Side-chain preferences of a nanobody modelled against the Gemmobacter head-tail adaptor protein

The site on the Gemmobacter head-tail adaptor protein posed a problem of mixed chemistry. Its strands presented arginines beside exposed aromatic rings, its loops added aliphatic side chains, and a helix contributed a glutamate, so a binder had to accommodate charged and nonpolar groups close together. All structures and binding outcomes described here were predicted by computation, and none was measured in an assay.

Target sequence: MGVIVQKIPLLDTRTAFDEPTGVTTATGGQITAWAERISGIWAGFRYLRGGEVVLAARLSGKQPAVVTVRLAPETLAIKPHWRLRNLRDGLVYEIKAIVPTADRAFLEITCEATK

Starting nanobody (VHH) sequence: QVQLQESGGGLVQAGGSLRLSCKASGITVSNYQMTWYRQAPGKERELVALIGDDDYTHTVDSVKGRFTISRDNVQNTVYLEMNNLKPEDTAVYYCNAFNRYTLPDYWGQGTQVTVSS

Residues were numbered sequentially along each chain, without an antibody numbering scheme. In the starting model, Q33 of CDR1 and D54 and Y56 of CDR2 gathered around target R14, while CDR3 reached target L11, W42, R70 and F106. Framework residues Y37 and L47 lay against the helix bearing target E74. Mutations were made in the nanobody, and each design was compared with the parent sequence, meaning the best design up to that point.

Introduced into CDR2, D53->E was a predicted improvement for binding. The aspartate had only grazed target W42, and the glutamate lightly touched both W42 and R14. The longer side chain may have brought its negative charge closer to the arginine, although no salt bridge appeared and such faint contacts did not establish a cause. E53 was carried forward.

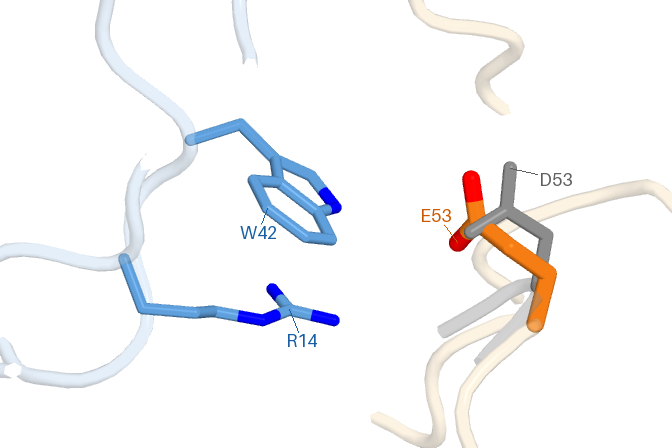
D53->E beside target R14 and W42, with the old side chain in gray, the new one in orange and target residues in blue. These views use one predicted model apiece and draw its polar contacts as dashes; a bond that most other predictions lack is treated as absent in the text.

When R100->L was made in CDR3, binding was predicted to be much poorer. The arginine had hydrogen-bonded to the backbone of target L11 and rested against L11 and W42. The mutant could not be placed on the target with confidence, so its contacts were unknown, but leucine is shorter and has no side-chain donor for that bond. R100 was retained.

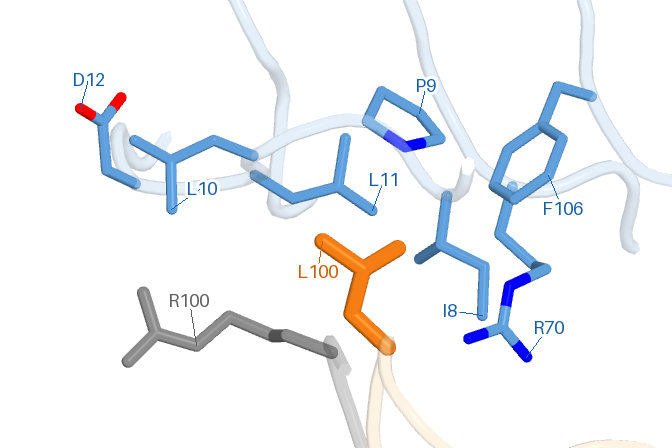
R100->L laid onto the earlier design's pose, near target L10, L11, D12 and R70.

F98->Y, also in CDR3, was expected to impair binding severely. The phenylalanine had lain against target W42 and R70, and the tyrosine design yielded no reliable binding mode. Since the two residues differ only by a hydroxyl, the ring may have occupied a space with neither room nor a partner for a polar tip. The mutation was discarded.

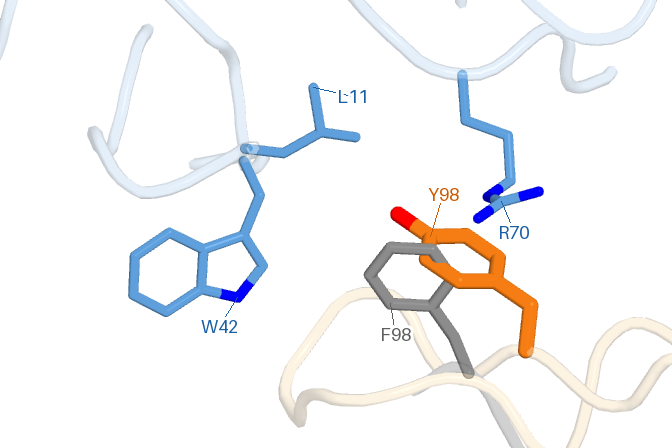
F98->Y with target L11, W42 and R70.

In CDR2, Y56->I was a large setback for predicted binding. The tyrosine had covered target R14 and G40 while hydrogen-bonding to S39. Isoleucine offers neither a flat face to lay over an arginine and a glycine nor a hydroxyl, which may explain why no dependable complex emerged. The parent sequence kept Y56.

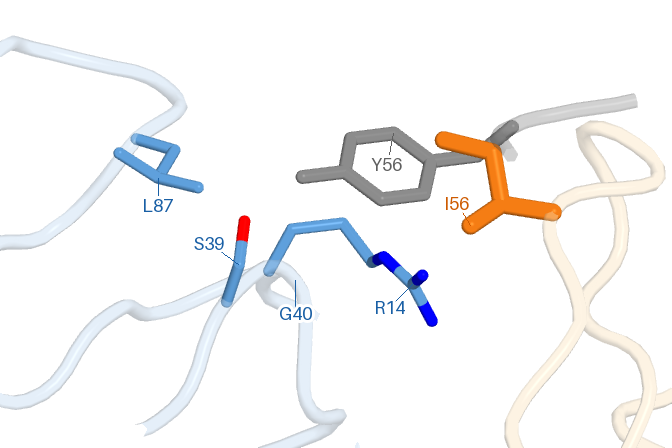
Y56->I with target R14, S39, G40 and L87.

With R100->Y in CDR3, binding was computed to be far poorer, and the model did not settle on a credible pose. An aromatic ring might in principle have replaced the packing of arginine against target L11 and W42, but it could not reproduce the flexible reach and charged donor group. Together with the leucine result, this suggested that bulk alone was insufficient, and R100 stayed.

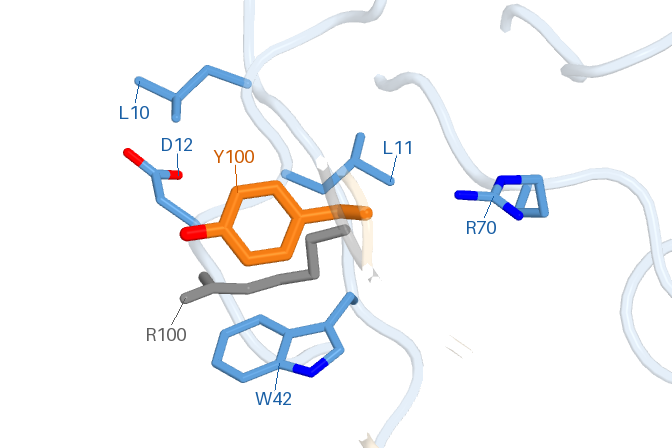
R100->Y superimposed on the earlier design's pose, near target L11, D12 and W42.

D54->Q in CDR2 was predicted to impair binding greatly. The aspartate had formed a salt bridge with target R14 and touched W42, whereas the glutamine design had no trustworthy placement. An amide can still accept hydrogen bonds, so the loss pointed to a need for the negative charge, the shorter length or both. D54 was kept.

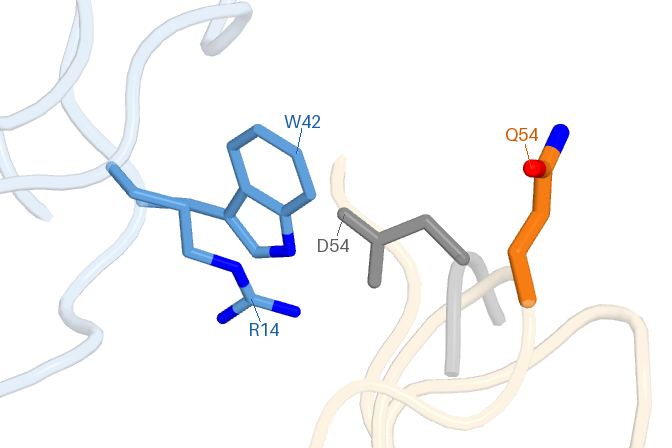
D54->Q laid onto the earlier design's pose, beside target R14 and W42.

Introduced into CDR3, L103->E was a major setback for modelled binding. The leucine had nestled among target I8, R70 and F106, and the position of the mutant on the target remained uncertain. Although R70 offered a possible charge partner, a carboxylate beside the nonpolar I8 and F106 would probably have given up favorable packing and been costly to strip of water. The mutation was not adopted.

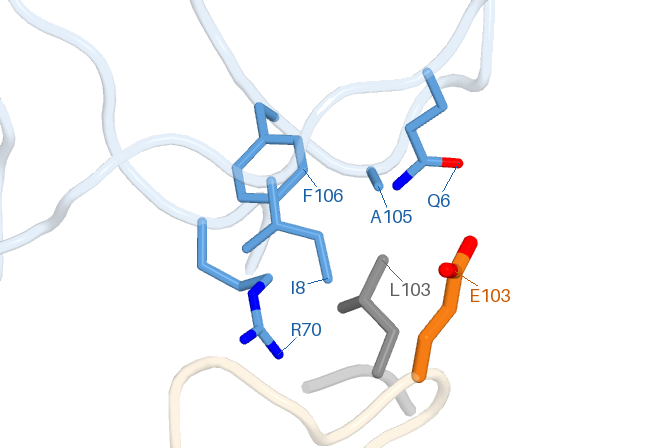
L103->E superimposed on the earlier design's pose, near target I8, R70 and F106.

When Q33->D was made in CDR1, binding was expected to be better. The glutamine had hydrogen-bonded to target R14 and W42. The aspartate kept the bond to W42 and formed a salt bridge with R14, joining nanobody D54 around that positive charge, while nanobody E53 settled against W42. In CDR3, the backbones of N99 and T102 lost their hydrogen bonds to target R70, and L103 no longer packed against it. The added charge pairing apparently outweighed these losses, and the design became the parent sequence.

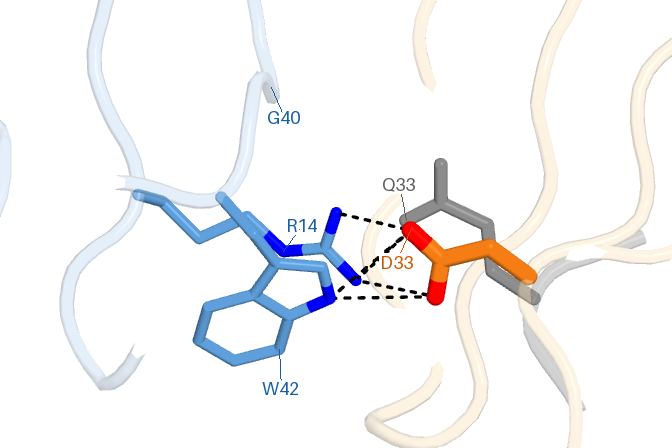
Q33->D with target R14, G40 and W42.

H58->Y/P104->G, spanning CDR2 and CDR3, was predicted to improve binding. The histidine had lain against target S39, and the larger tyrosine ring also covered I38. Position 104 made no lasting target contact as either residue, although glycine could have loosened the loop. Elsewhere, nanobody R45 met target P73, N96 hydrogen-bonded to target R70, and F98 reached target L11. The packing of nanobody E53 on target W42 and of Y56 on target L87 was lost. The benefit could not be assigned to either mutation alone, and both were carried forward.

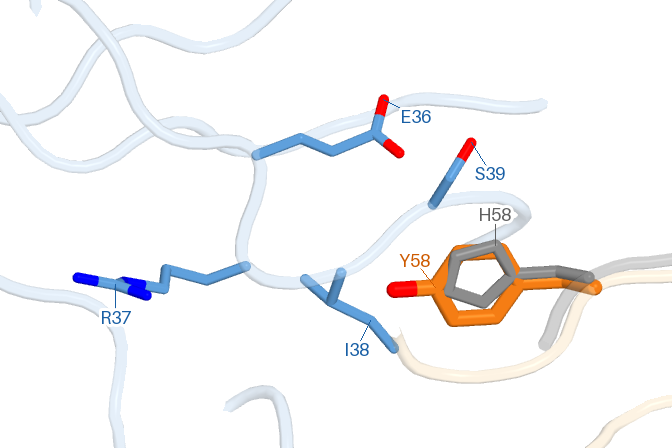
H58->Y beside target E36, R37, I38 and S39.

Introduced into CDR1 and CDR2, D33->S/G52->Q was a roughly neutral change for predicted binding. The serine kept the hydrogen bond to target W42 but gave up the salt bridge with R14. Where the glycine had scarcely reached R14, the glutamine hydrogen-bonded to it and to the backbone of target G40, and packed against G40 and W42. Nanobody L50, E53 and Y58 gained contacts, while D54 lost its packing on target W42 and Y56 its bond to the G40 backbone. The new interactions may have offset the missing charge pair, and the parent sequence was left unchanged.

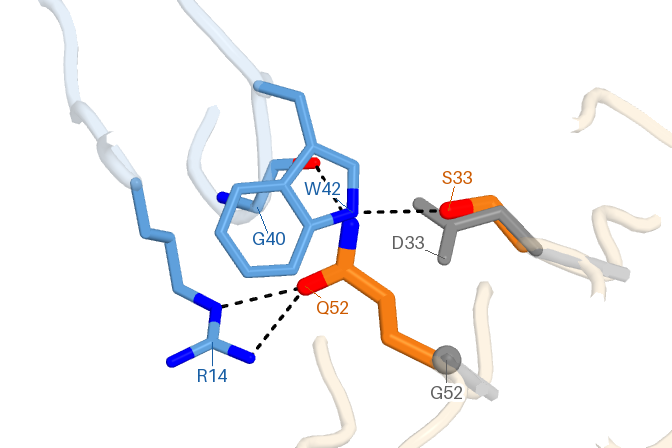
D33->S/G52->Q with target R14, G40 and W42.

With L50->N/Y56->W in CDR2, binding was expected to be poorer. The leucine had brushed target R14 and G40, and the asparagine brushed only R14. The tryptophan still covered R14 and G40 and extended to target L87, but lacked the tyrosine's hydrogen bonds to S39 and the G40 backbone. Nanobody D33 also lost its salt bridge with R14, and D54 its packing on target W42. A broader ring apparently did not make up for the lost polar contacts, although the effects of the two mutations could not be separated. Neither was kept.

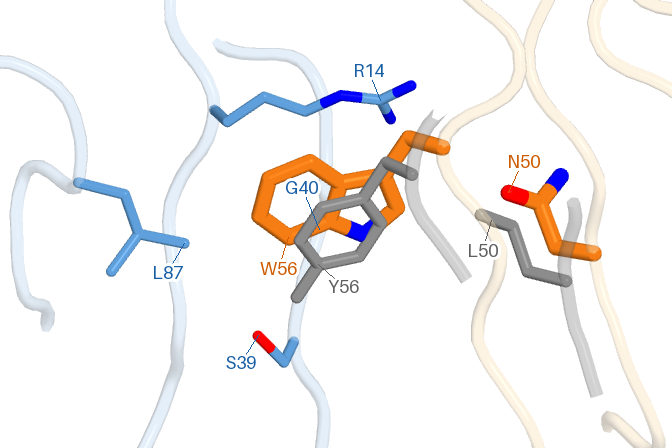
L50->N/Y56->W with target R14, S39, G40 and L87.

F98->L in CDR3 was computed to impair binding severely. In this parent sequence the phenylalanine lay against target L11 and R70, and the leucine design gave no convincing complex. Leucine preserves nonpolar character but lacks the aromatic face that can pack along an arginine. Since tyrosine had also fared badly, the position seemed to call for an unsubstituted ring, and F98 remained.

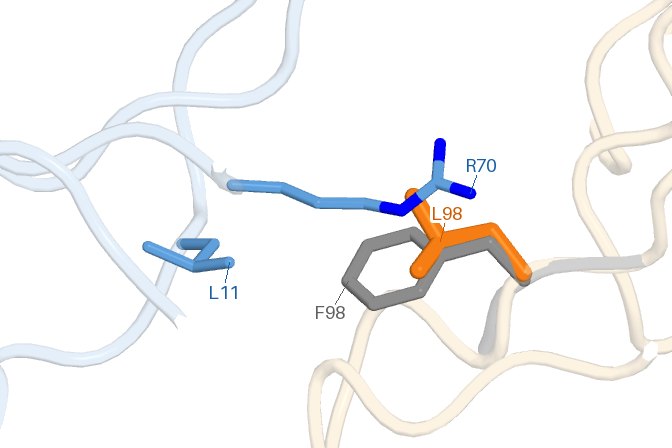
F98->L laid onto the earlier design's pose, beside target L11 and R70.

Y58->Q in CDR2 was a large setback in the binding prediction, and no pose could be assigned with confidence. The tyrosine had spread over target I38 and S39. A flexible polar amide would be expected to cover that stretch of strand less well than either tyrosine or the original histidine, both of which have flat rings. Y58 was retained.

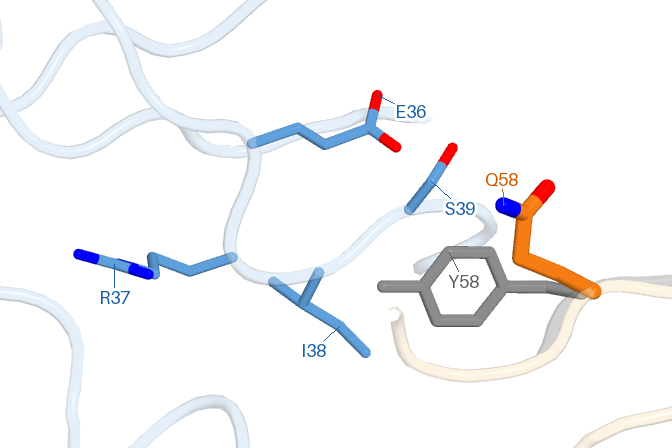
Y58->Q superimposed on the earlier design's pose, near target E36, R37, I38 and S39.

When Y58->F was made at the same CDR2 position, predicted binding was comparable. The phenylalanine packed against target I38 and S39 as the tyrosine had, which suggested that the ring mattered and the hydroxyl was dispensable. Nanobody D54 lost its packing on target W42, and Y56 its bond to the backbone of target G40, with little net effect. Without a clear gain, the parent sequence kept tyrosine.

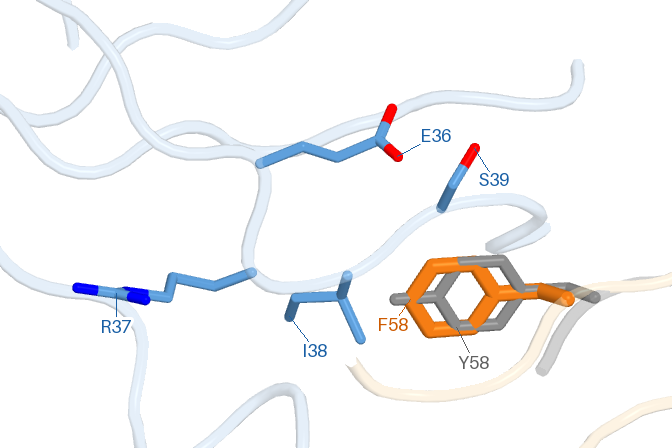
Y58->F beside target E36, R37, I38 and S39.

L50->D in CDR2 was predicted to impair binding greatly. The leucine had been in only marginal contact with target R14 and G40, and the aspartate stayed at the fringe of R14 without pairing with it. Meanwhile, nanobody D33 lost its salt bridge with R14, and Y56 its bond to the G40 backbone. That salt bridge had also disappeared in the design containing N50, so the leucine may have supported its neighbors, a role that small polar residues filled poorly. L50 was kept.

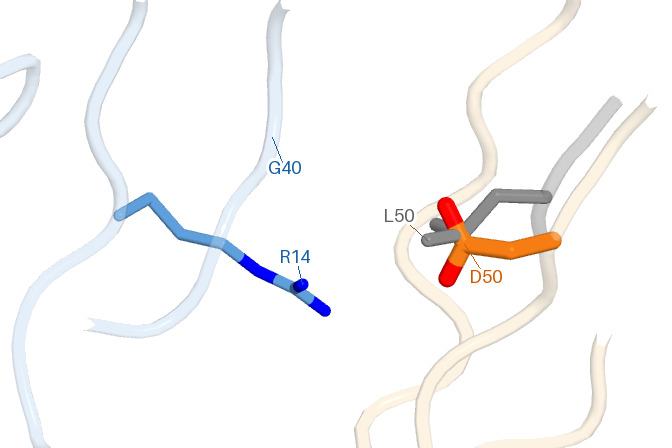
L50->D with target R14 and G40.

Introduced into CDR2 and CDR3, E53->L/R100->N was a severe setback for predicted binding. The nanobody adopted a different pose, in which L53 had no steady contact in place of the glutamate's light touch on target R14 and W42. N100 lay against target I41, without the arginine's hold on L11 and W42. The result agreed with the other replacements of R100, although removal of the acid at position 53 could also have contributed. Both mutations were discarded.

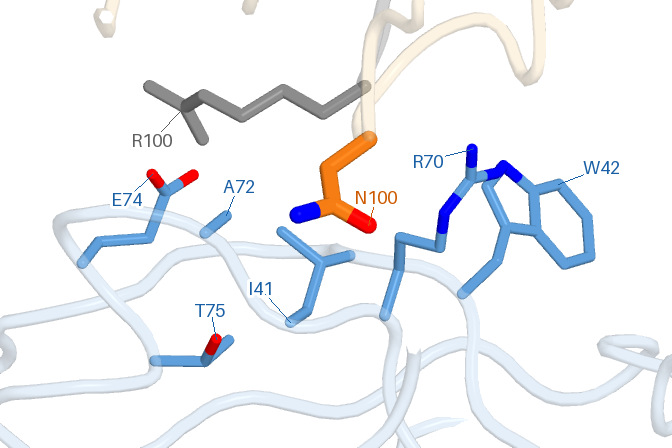
R100->N with the old binder laid onto the new pose, near target I41, W42, R70 and E74.

The best design overall carried Q33->D/D53->E/H58->Y/P104->G. It was predicted to bind far better than the starting nanobody, and its interface was modelled with confidence.

Final sequence: QVQLQESGGGLVQAGGSLRLSCKASGITVSNYDMTWYRQAPGKERELVALIGEDDYTYTVDSVKGRFTISRDNVQNTVYLEMNNLKPEDTAVYYCNAFNRYTLGDYWGQGTQVTVSS

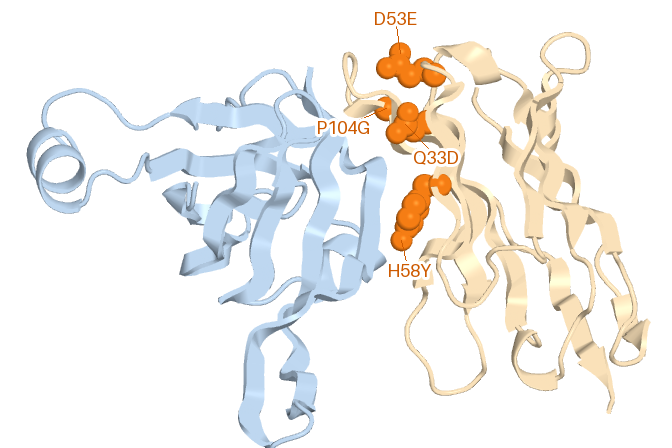
The whole final complex, with the target in pale blue, the nanobody in pale orange and side chains that differ from the start as orange spheres.

Taken together, the predictions favored well-placed acids around target R14, with nanobody D33 and D54 forming salt bridges and E53 nearby. S33/Q52 was a comparable alternative to D33/G52. Along target I38 to G40 they favored flat rings, namely tyrosine with its hydrogen bonds at nanobody position 56 and either tyrosine or phenylalanine at 58. In CDR3 they favored F98 against target L11 and R70, R100 reaching the L11 backbone and W42, and nonpolar L103 against target I8 and F106. The interface was completed by nanobody N96 and D105 at target R70, Y101 at target L10, and framework Y37, R45 and L47 at the helix bearing target P73 and E74, although none of these was varied. The predictions disfavored replacing F98 or R100, exchanging D54 for glutamine, removing the ring at 56 or 58, and placing an acid at 50 or 103, even with a target arginine close by.